The target is an anti-sigma factor antagonist from Paracoccaceae, a member of a protein family that helps regulate bacterial transcription.

Target sequence: MNVREQERGNVLVLSIDEKRLDAHKAPRLREEIISRIDQGRHLIVIDLAATEFMDSSGLGALVSCLKRLGPQGGIAVASIGSSVSRLFSLTRMNRVFSLHDSVDEAVAQLES

The site is a largely helical surface where nonpolar L59, V63, L87, L90, M93 and V96 lie among polar S56 and T91 and charged D55, K67, R92 and R95.

The binder is a nanobody, numbered sequentially along its chain, with three binding loops called CDR1, CDR2 and CDR3. All structures here are computed, and the effects on binding are estimates that no experiment has tested.

Starting nanobody: EVQLVESGGGLVQAGGSLRLSCVASGITSSLPLLAWYRQPPGNERDWVATIIEDLPIYADSVKGRFTVSRDNAKNTLYLQMNSLEPEDTATYYCWDFTRQIWGQGTLVTVSS

Modelled complex:
Amino acid sequence: MNVREQERGNVLVLSIDEKRLDAHKAPRLREEIISRIDQGRHLIVIDLAATEFMDSSGLGALVSCLKRLGPQGGIAVASIGSSVSRLFSLTRMNRVFSLHDSVDEAVAQLES
Amino acid sequence: EVQLVESGGGLVQAGGSLRLSCVASGITSSLPLLAWYRQPPGNERDWVATIIEDLPIYADSVKGRFTVSRDNAKNTLYLQMNSLEPEDTATYYCWDFTRQIWGQGTLVTVSS
């Protein structure tokens, strides 16, 4: 799994280079994000511009990361396609994660 | 084959409590992604609560009064309903997002 990092002030942007985030990829997704949380990163944007599909396993990985982070930080999700957006809506996880059309919007939200 | 069976419904006075159960039978390998919905008489099914990786989320109308929880060892989803109001009268259904199946429903009637 290729993950590109970008620093935007206090916000870490992680661009996930995976077309599908399913049961096969979910453990690595969780590991990549949790490792940055454990290194002290509290404000994280997950850029899913490359992702065309996510199922409940991928969503569970993001939830696990949010639980690890706790109340002191924040995770925003950016650049989601229609299929991924639908998963968040159907599960009501759009009420838990800040969802944004762009990385810039997500960064602005977390810095506010 | 996976089946969802709800139980615990009944008649209760306003201000009372009930605990609903949804047992997922036939589970072989993957933990179900489950939610509670309810259908008031003559109305559409409305979302009540979702739980993913033990992170619960609630509809605004039940927040603070209802608690969703899960016992993974028993493949059972619970809904603890406190401070019940006549408006909570509905058939309550369990929904599995992964398998896209409903349970049969359990009727809750809250009298004034």

What happens with I to V at position 57 and Y to E at position 58, both in CDR2?

Prediction: The variant is expected to reduce affinity. Originally, binder I57 rests against target R92, M93 and V96, and the Y58 backbone hydrogen-bonds to target R95. The variant has no reliable modeled pose, so its contacts are unknown.

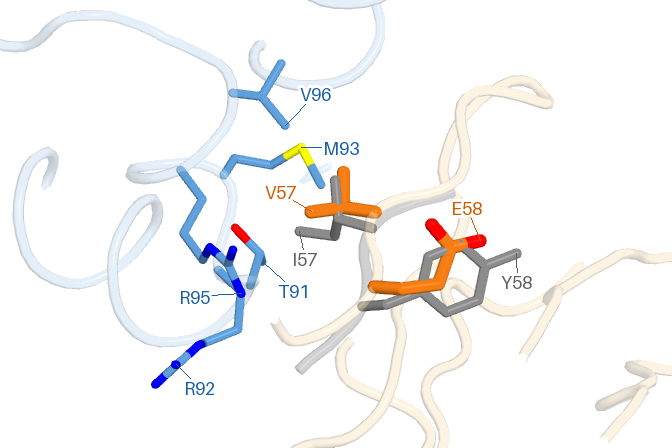
I to V at 57 and Y to E at 58 near target R92, M93 and R95, with old side chains gray, new ones orange and target residues blue. These views use one predicted model apiece and draw its polar contacts as dashes; the discussion ignores those that don't recur across predictions.

What about I to V at position 52 in CDR2, with F to P at position 97 in CDR3?

Prediction: The pair is expected to enhance affinity, and both edits enter the best design so far. Binder V52 keeps isoleucine's contacts with target L59, V63 and M93, while P97 keeps target T91 but releases L90. Binder D54 gains a salt bridge to target K67, replacing a backbone hydrogen bond from binder E53. Binder T50 and T98 add contacts with target T91 and D55, respectively, so the smaller residues may let the loops settle differently.

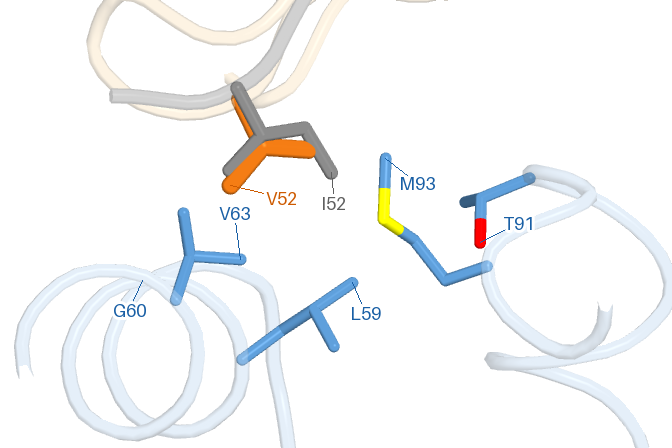
I to V at 52 beside target L59, V63 and M93.

How do I to L at position 57 and Y to F at position 58 fare?

Prediction: Predicted binding is reduced. Leucine reaches the same target residues as isoleucine, but position 58 loses its backbone bond to target R95, and binder framework residue D60 loses its salt bridge to that arginine. Releasing R95 plausibly explains the cost.

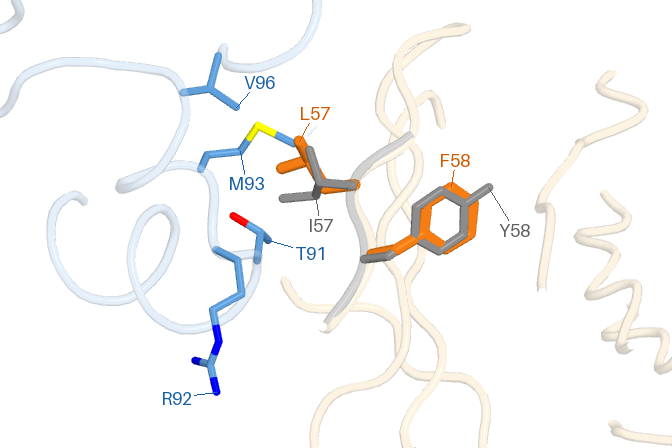
I to L at 57 and Y to F at 58 near target R92, M93 and V96.

What follows from I to V at position 57 with T to N at position 98 in CDR3?

Prediction: This variant is predicted to bind worse. The shorter valine keeps target M93 but loses R92 and V96, and the salt bridge to target K67 disappears. Binder N98 adds a hydrogen bond to target S56, apparently too little to compensate.

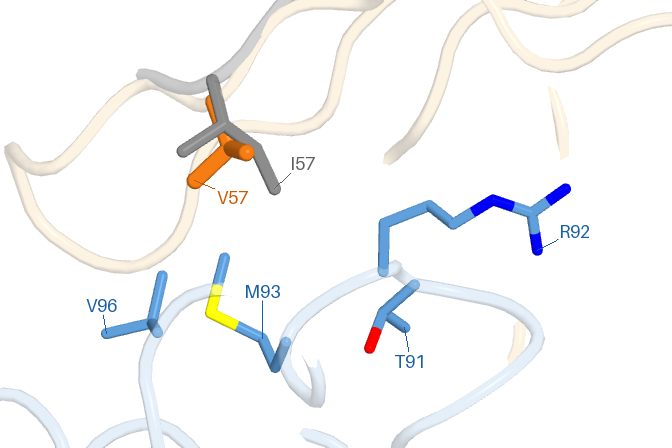
I to V at 57 beside target R92, M93 and V96.

Suppose T to N at position 98 comes with P to F at position 97?

Prediction: The combination is computed to be unfavorable. Phenylalanine regains target L90, but binder framework residue Y37 loses its hydrogen bond to the L90 backbone. Position 98 loses target D55, and the salt bridge to target K67 breaks. The ring may displace neighboring contacts.

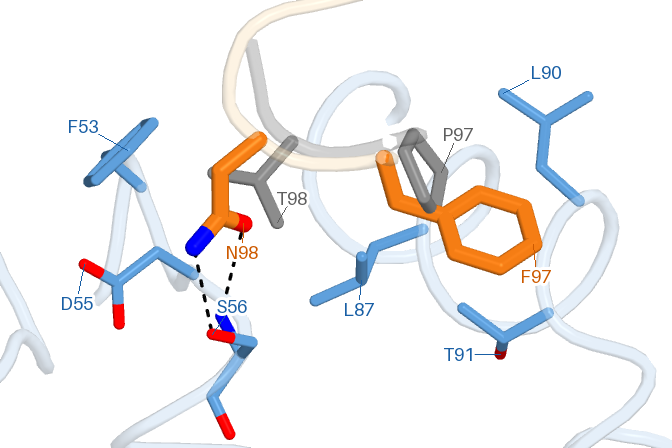
P to F at 97 and T to N at 98 near target D55, S56, L90 and T91.

What of P to I at position 32 in CDR1, E to V at position 53 in CDR2, and P to F at position 97?

Prediction: Predicted binding is greatly reduced. Binder I32 contacts target S56 and S57, where proline only grazes S56, but V53 keeps target G60 and loses V63. With F97 present, binder Y37 again loses its bond and position 98 again leaves target D55, which casts suspicion on the phenylalanine.

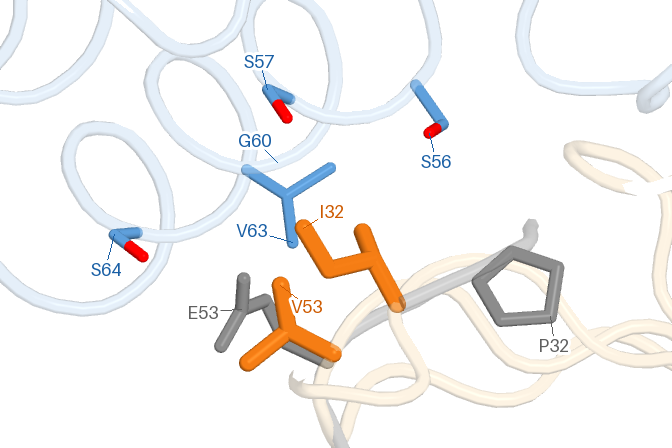
P to I at 32 and E to V at 53 near target S56, S57, G60 and V63.

How does the binder take E to F at position 53 and L to F at position 55 in CDR2, plus T to S at position 98?

Prediction: These edits are predicted to be highly damaging. Binder E53 and L55 normally lie against target G60, V63 and V96, and T98 bonds to target S56. Two rings may crowd the helix, but the model cannot place this variant with confidence.

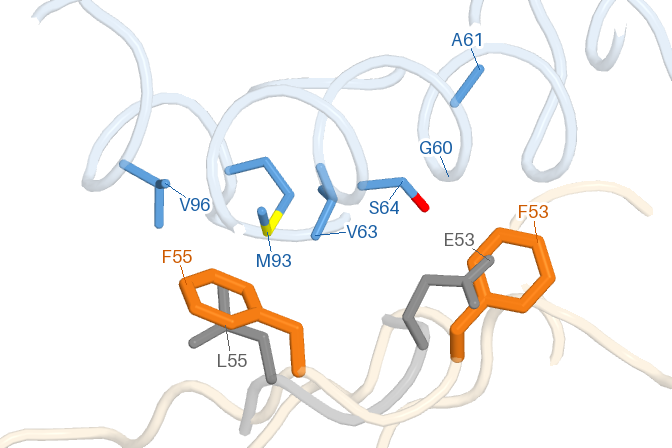
E to F at 53 and L to F at 55 near target G60, V63 and V96.

And L to I at position 55 with Y to W at position 58?

Prediction: The variant is predicted to bind much worse. The edits alter the leucine covering target V63 and V96 and enlarge the residue whose backbone holds target R95. No dependable pose emerges to show which matters.

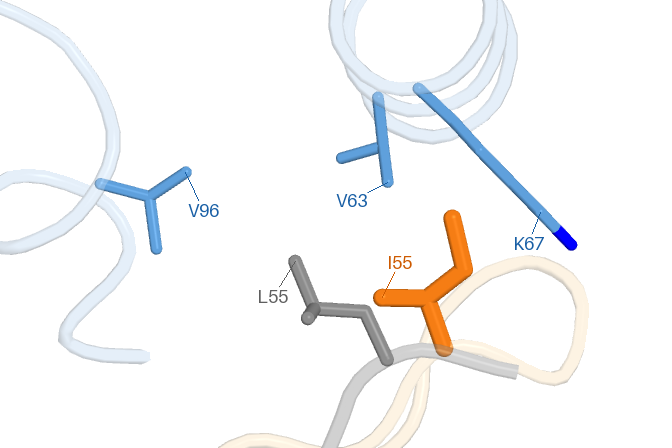
L to I at 55 beside target V63, K67 and V96.

What comes of A to H at position 59 in CDR2, with T to S at position 98?

Prediction: The pair is expected to reduce affinity. Histidine, like alanine, only brushes target R95, and serine retains threonine's contacts with target D55 and S56. The contacts do not explain the decline.

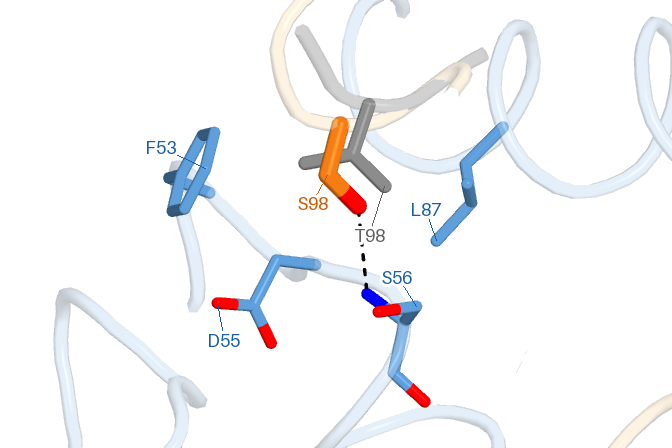
T to S at 98 beside target D55 and S56.

What is the effect of V to I at position 52 and L to M at position 55?

Prediction: Together they are computed to be unfavorable. Binder I52 adds target G60, and M55 still covers target V63 and V96. However, the salt bridge to target K67 gives way to a backbone hydrogen bond, a trade that may outweigh the extra packing.

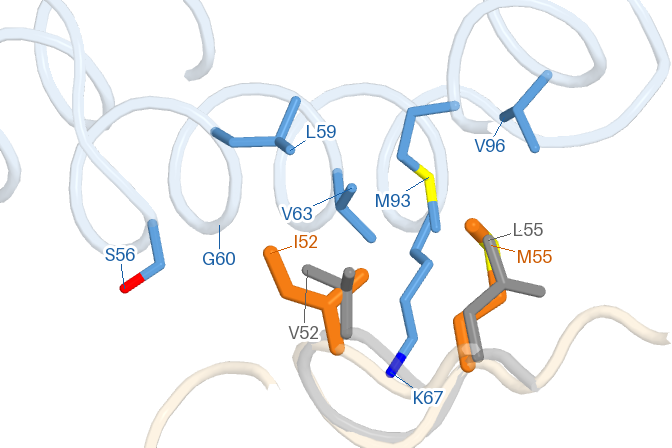
V to I at 52 and L to M at 55 near target L59, V63 and V96.

How about E to D at position 53, L to Y at position 55 and I to L at position 57?

Prediction: Predicted binding is sharply reduced. The shorter D53 loses glutamate's packing and only skims target G60 and S64, while Y55 swaps target V96 for K67. Binder L57 keeps its partners, but the D60 salt bridge to target R95 is lost, as in the earlier variant with L57.

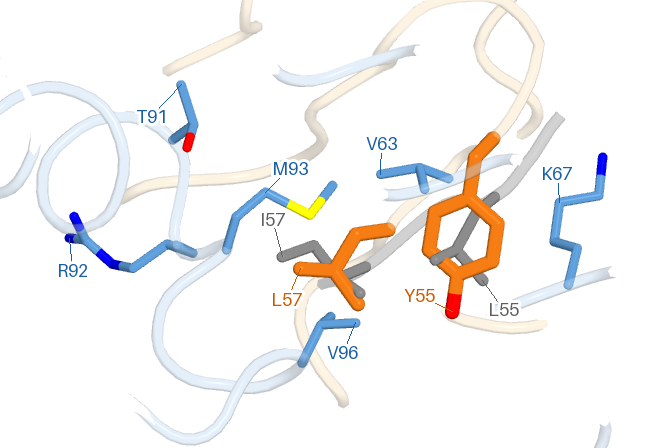
L to Y at 55 and I to L at 57 near target V63, K67, M93 and V96.

What if E to D at position 53 accompanies L to R at position 33 in CDR1?

Prediction: This is predicted to be severely damaging. Binder L33 sits against target S56 and T91, where a long, charged arginine may be hard to accommodate, and aspartate shortens the reach toward target G60 and V63. Both explanations are tentative, since the pose is uncertain.

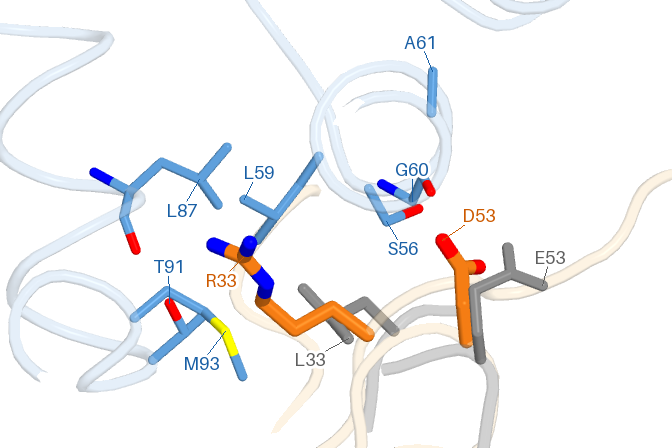
L to R at 33 and E to D at 53, overlaid on the earlier pose, near target S56, G60 and T91.

What do D to L at position 54 in CDR2 and I to M at position 57 do?

Prediction: The variant is predicted to bind worse. Methionine adds target R95 to isoleucine's contacts, but uncharged leucine cannot form aspartate's salt bridge and hardly reaches target K67. Losing that charge pair is a plausible cause.

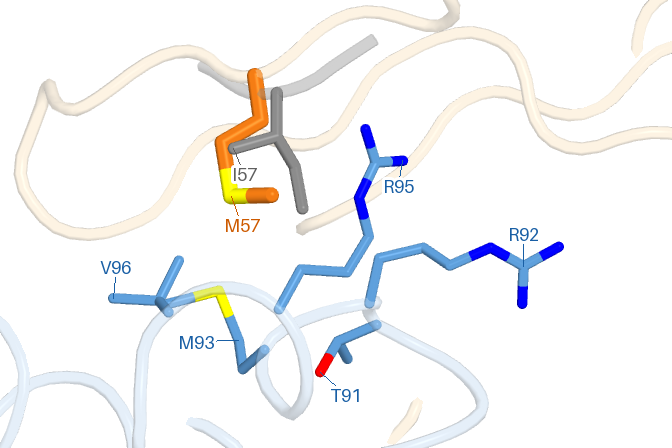
I to M at 57 beside target R92, M93, R95 and V96.

Where do L to F at position 31 in CDR1 and V to I at position 52 lead?

Prediction: Predicted binding is essentially unchanged, and neither edit is kept. Either residue at 31 only grazes target S56, and either at 52 covers target L59, V63 and M93. Isoleucine thus seems tolerated, suggesting that its partner edits drove the earlier differences.

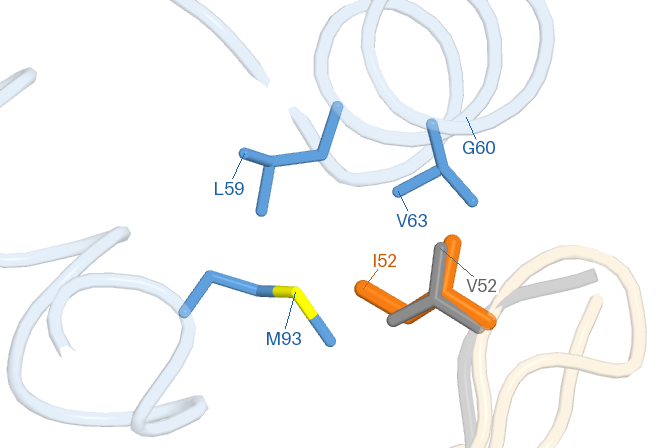
V to I at 52 beside target L59, V63 and M93.

What results from P to I at position 32, L to A at position 33, and R to S at position 99 in CDR3?

Prediction: Predicted binding is greatly improved, and all three edits join the best design so far. Binder I32 settles against target S56 and S57, while A33 gives up leucine's packing on target S56 and T91. Neither residue at 99 makes lasting contact. Alanine may make room for isoleucine, though no edit is tested alone.

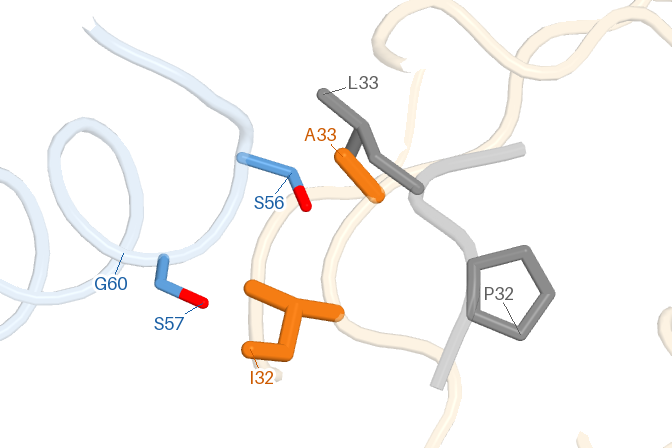
P to I at 32 and L to A at 33, with the old binder overlaid on the new pose, near target S56, S57 and G60.

What about S to G at position 29 in CDR1, with T to N at position 98?

Prediction: The pair is predicted to be advantageous and is carried forward. Position 29 stays clear of the target, and asparagine matches threonine's current packing on target D55 and hydrogen bonds to S56, so the contacts leave the gain unexplained. Since N98 also appears in two less favorable variants, its value may depend on context.

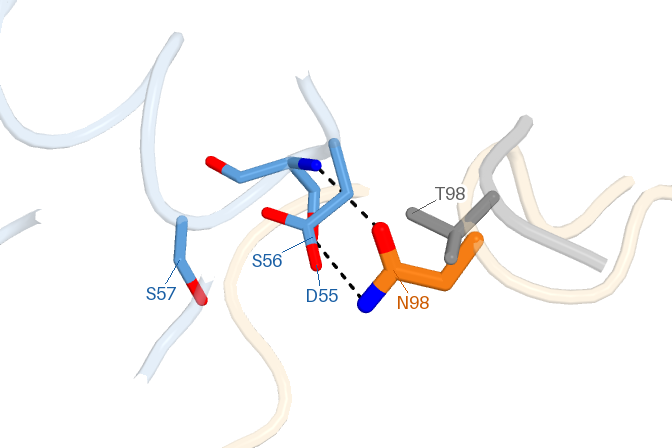
T to N at 98 beside target D55, S56 and S57.

How do I to E at position 32, T to L at position 50 in CDR2, and L to K at position 55 fare?

Prediction: They are expected to reduce affinity markedly, and the pose becomes unreliable. Leucine lacks the hydroxyl with which binder T50 can bond to the target T91 backbone. Charges also replace the nonpolar groups against target S56, V63 and V96, where burying them is probably costly.

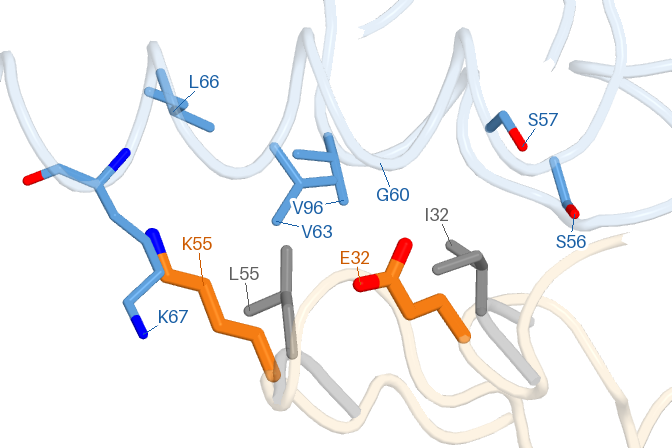
I to E at 32 and L to K at 55, overlaid on the earlier pose, near target S56, V63 and V96.

And V to D at position 52 with E to L at position 53?

Prediction: The variant is predicted to bind far worse. Aspartate puts a charge where valine meets nonpolar target L59, V63 and M93, and leucine replaces the glutamate against target G60. The charge is a likely cause, although there is no trustworthy pose to confirm it.

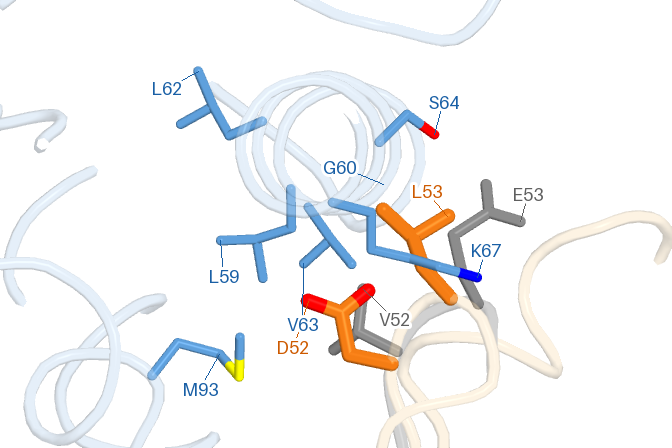
V to D at 52 and E to L at 53, overlaid on the earlier pose, near target L59, G60, V63 and M93.

The best design overall carries G29, I32, A33, V52, P97, N98 and S99. It is predicted to bind much better than the starting nanobody, with a confidently modeled interface.

Final nanobody: EVQLVESGGGLVQAGGSLRLSCVASGITGSLIALAWYRQPPGNERDWVATIVEDLPIYADSVKGRFTVSRDNAKNTLYLQMNSLEPEDTATYYCWDPNSQIWGQGTLVTVSS

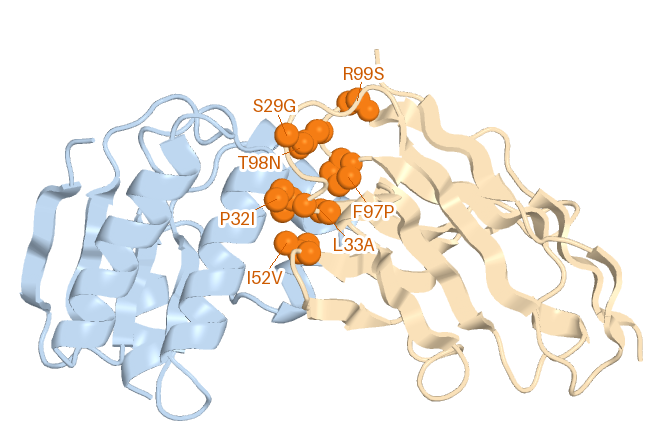
The final complex, with the target pale blue, the binder pale orange and side chains that differ from the start as orange spheres.

What does this target want from a binder?

The predictions favor an aliphatic CDR2 core, with valine or isoleucine at 52, leucine at 55 and isoleucine at 57, covering target L59, V63, M93 and V96. Polar anchors surround it: binder T50 and Y37 bond to the backbone of target T91 and L90, while the Y58 backbone and acidic D60 hold target R95, with framework W47 packed alongside. Binder E53 is best retained against target G60. Around target S56, the predictions favor I32 paired with a small A33 and a hydrogen-bonding residue at 98, with compact P97 against target T91.

They disfavor variants that put charges at 32, 33, 52 or 55, or aromatic rings at 53, 55 or 97, and those that give up the bonds to target R95. Because the edits come in groups, these preferences are inferences about combinations rather than verdicts on single residues.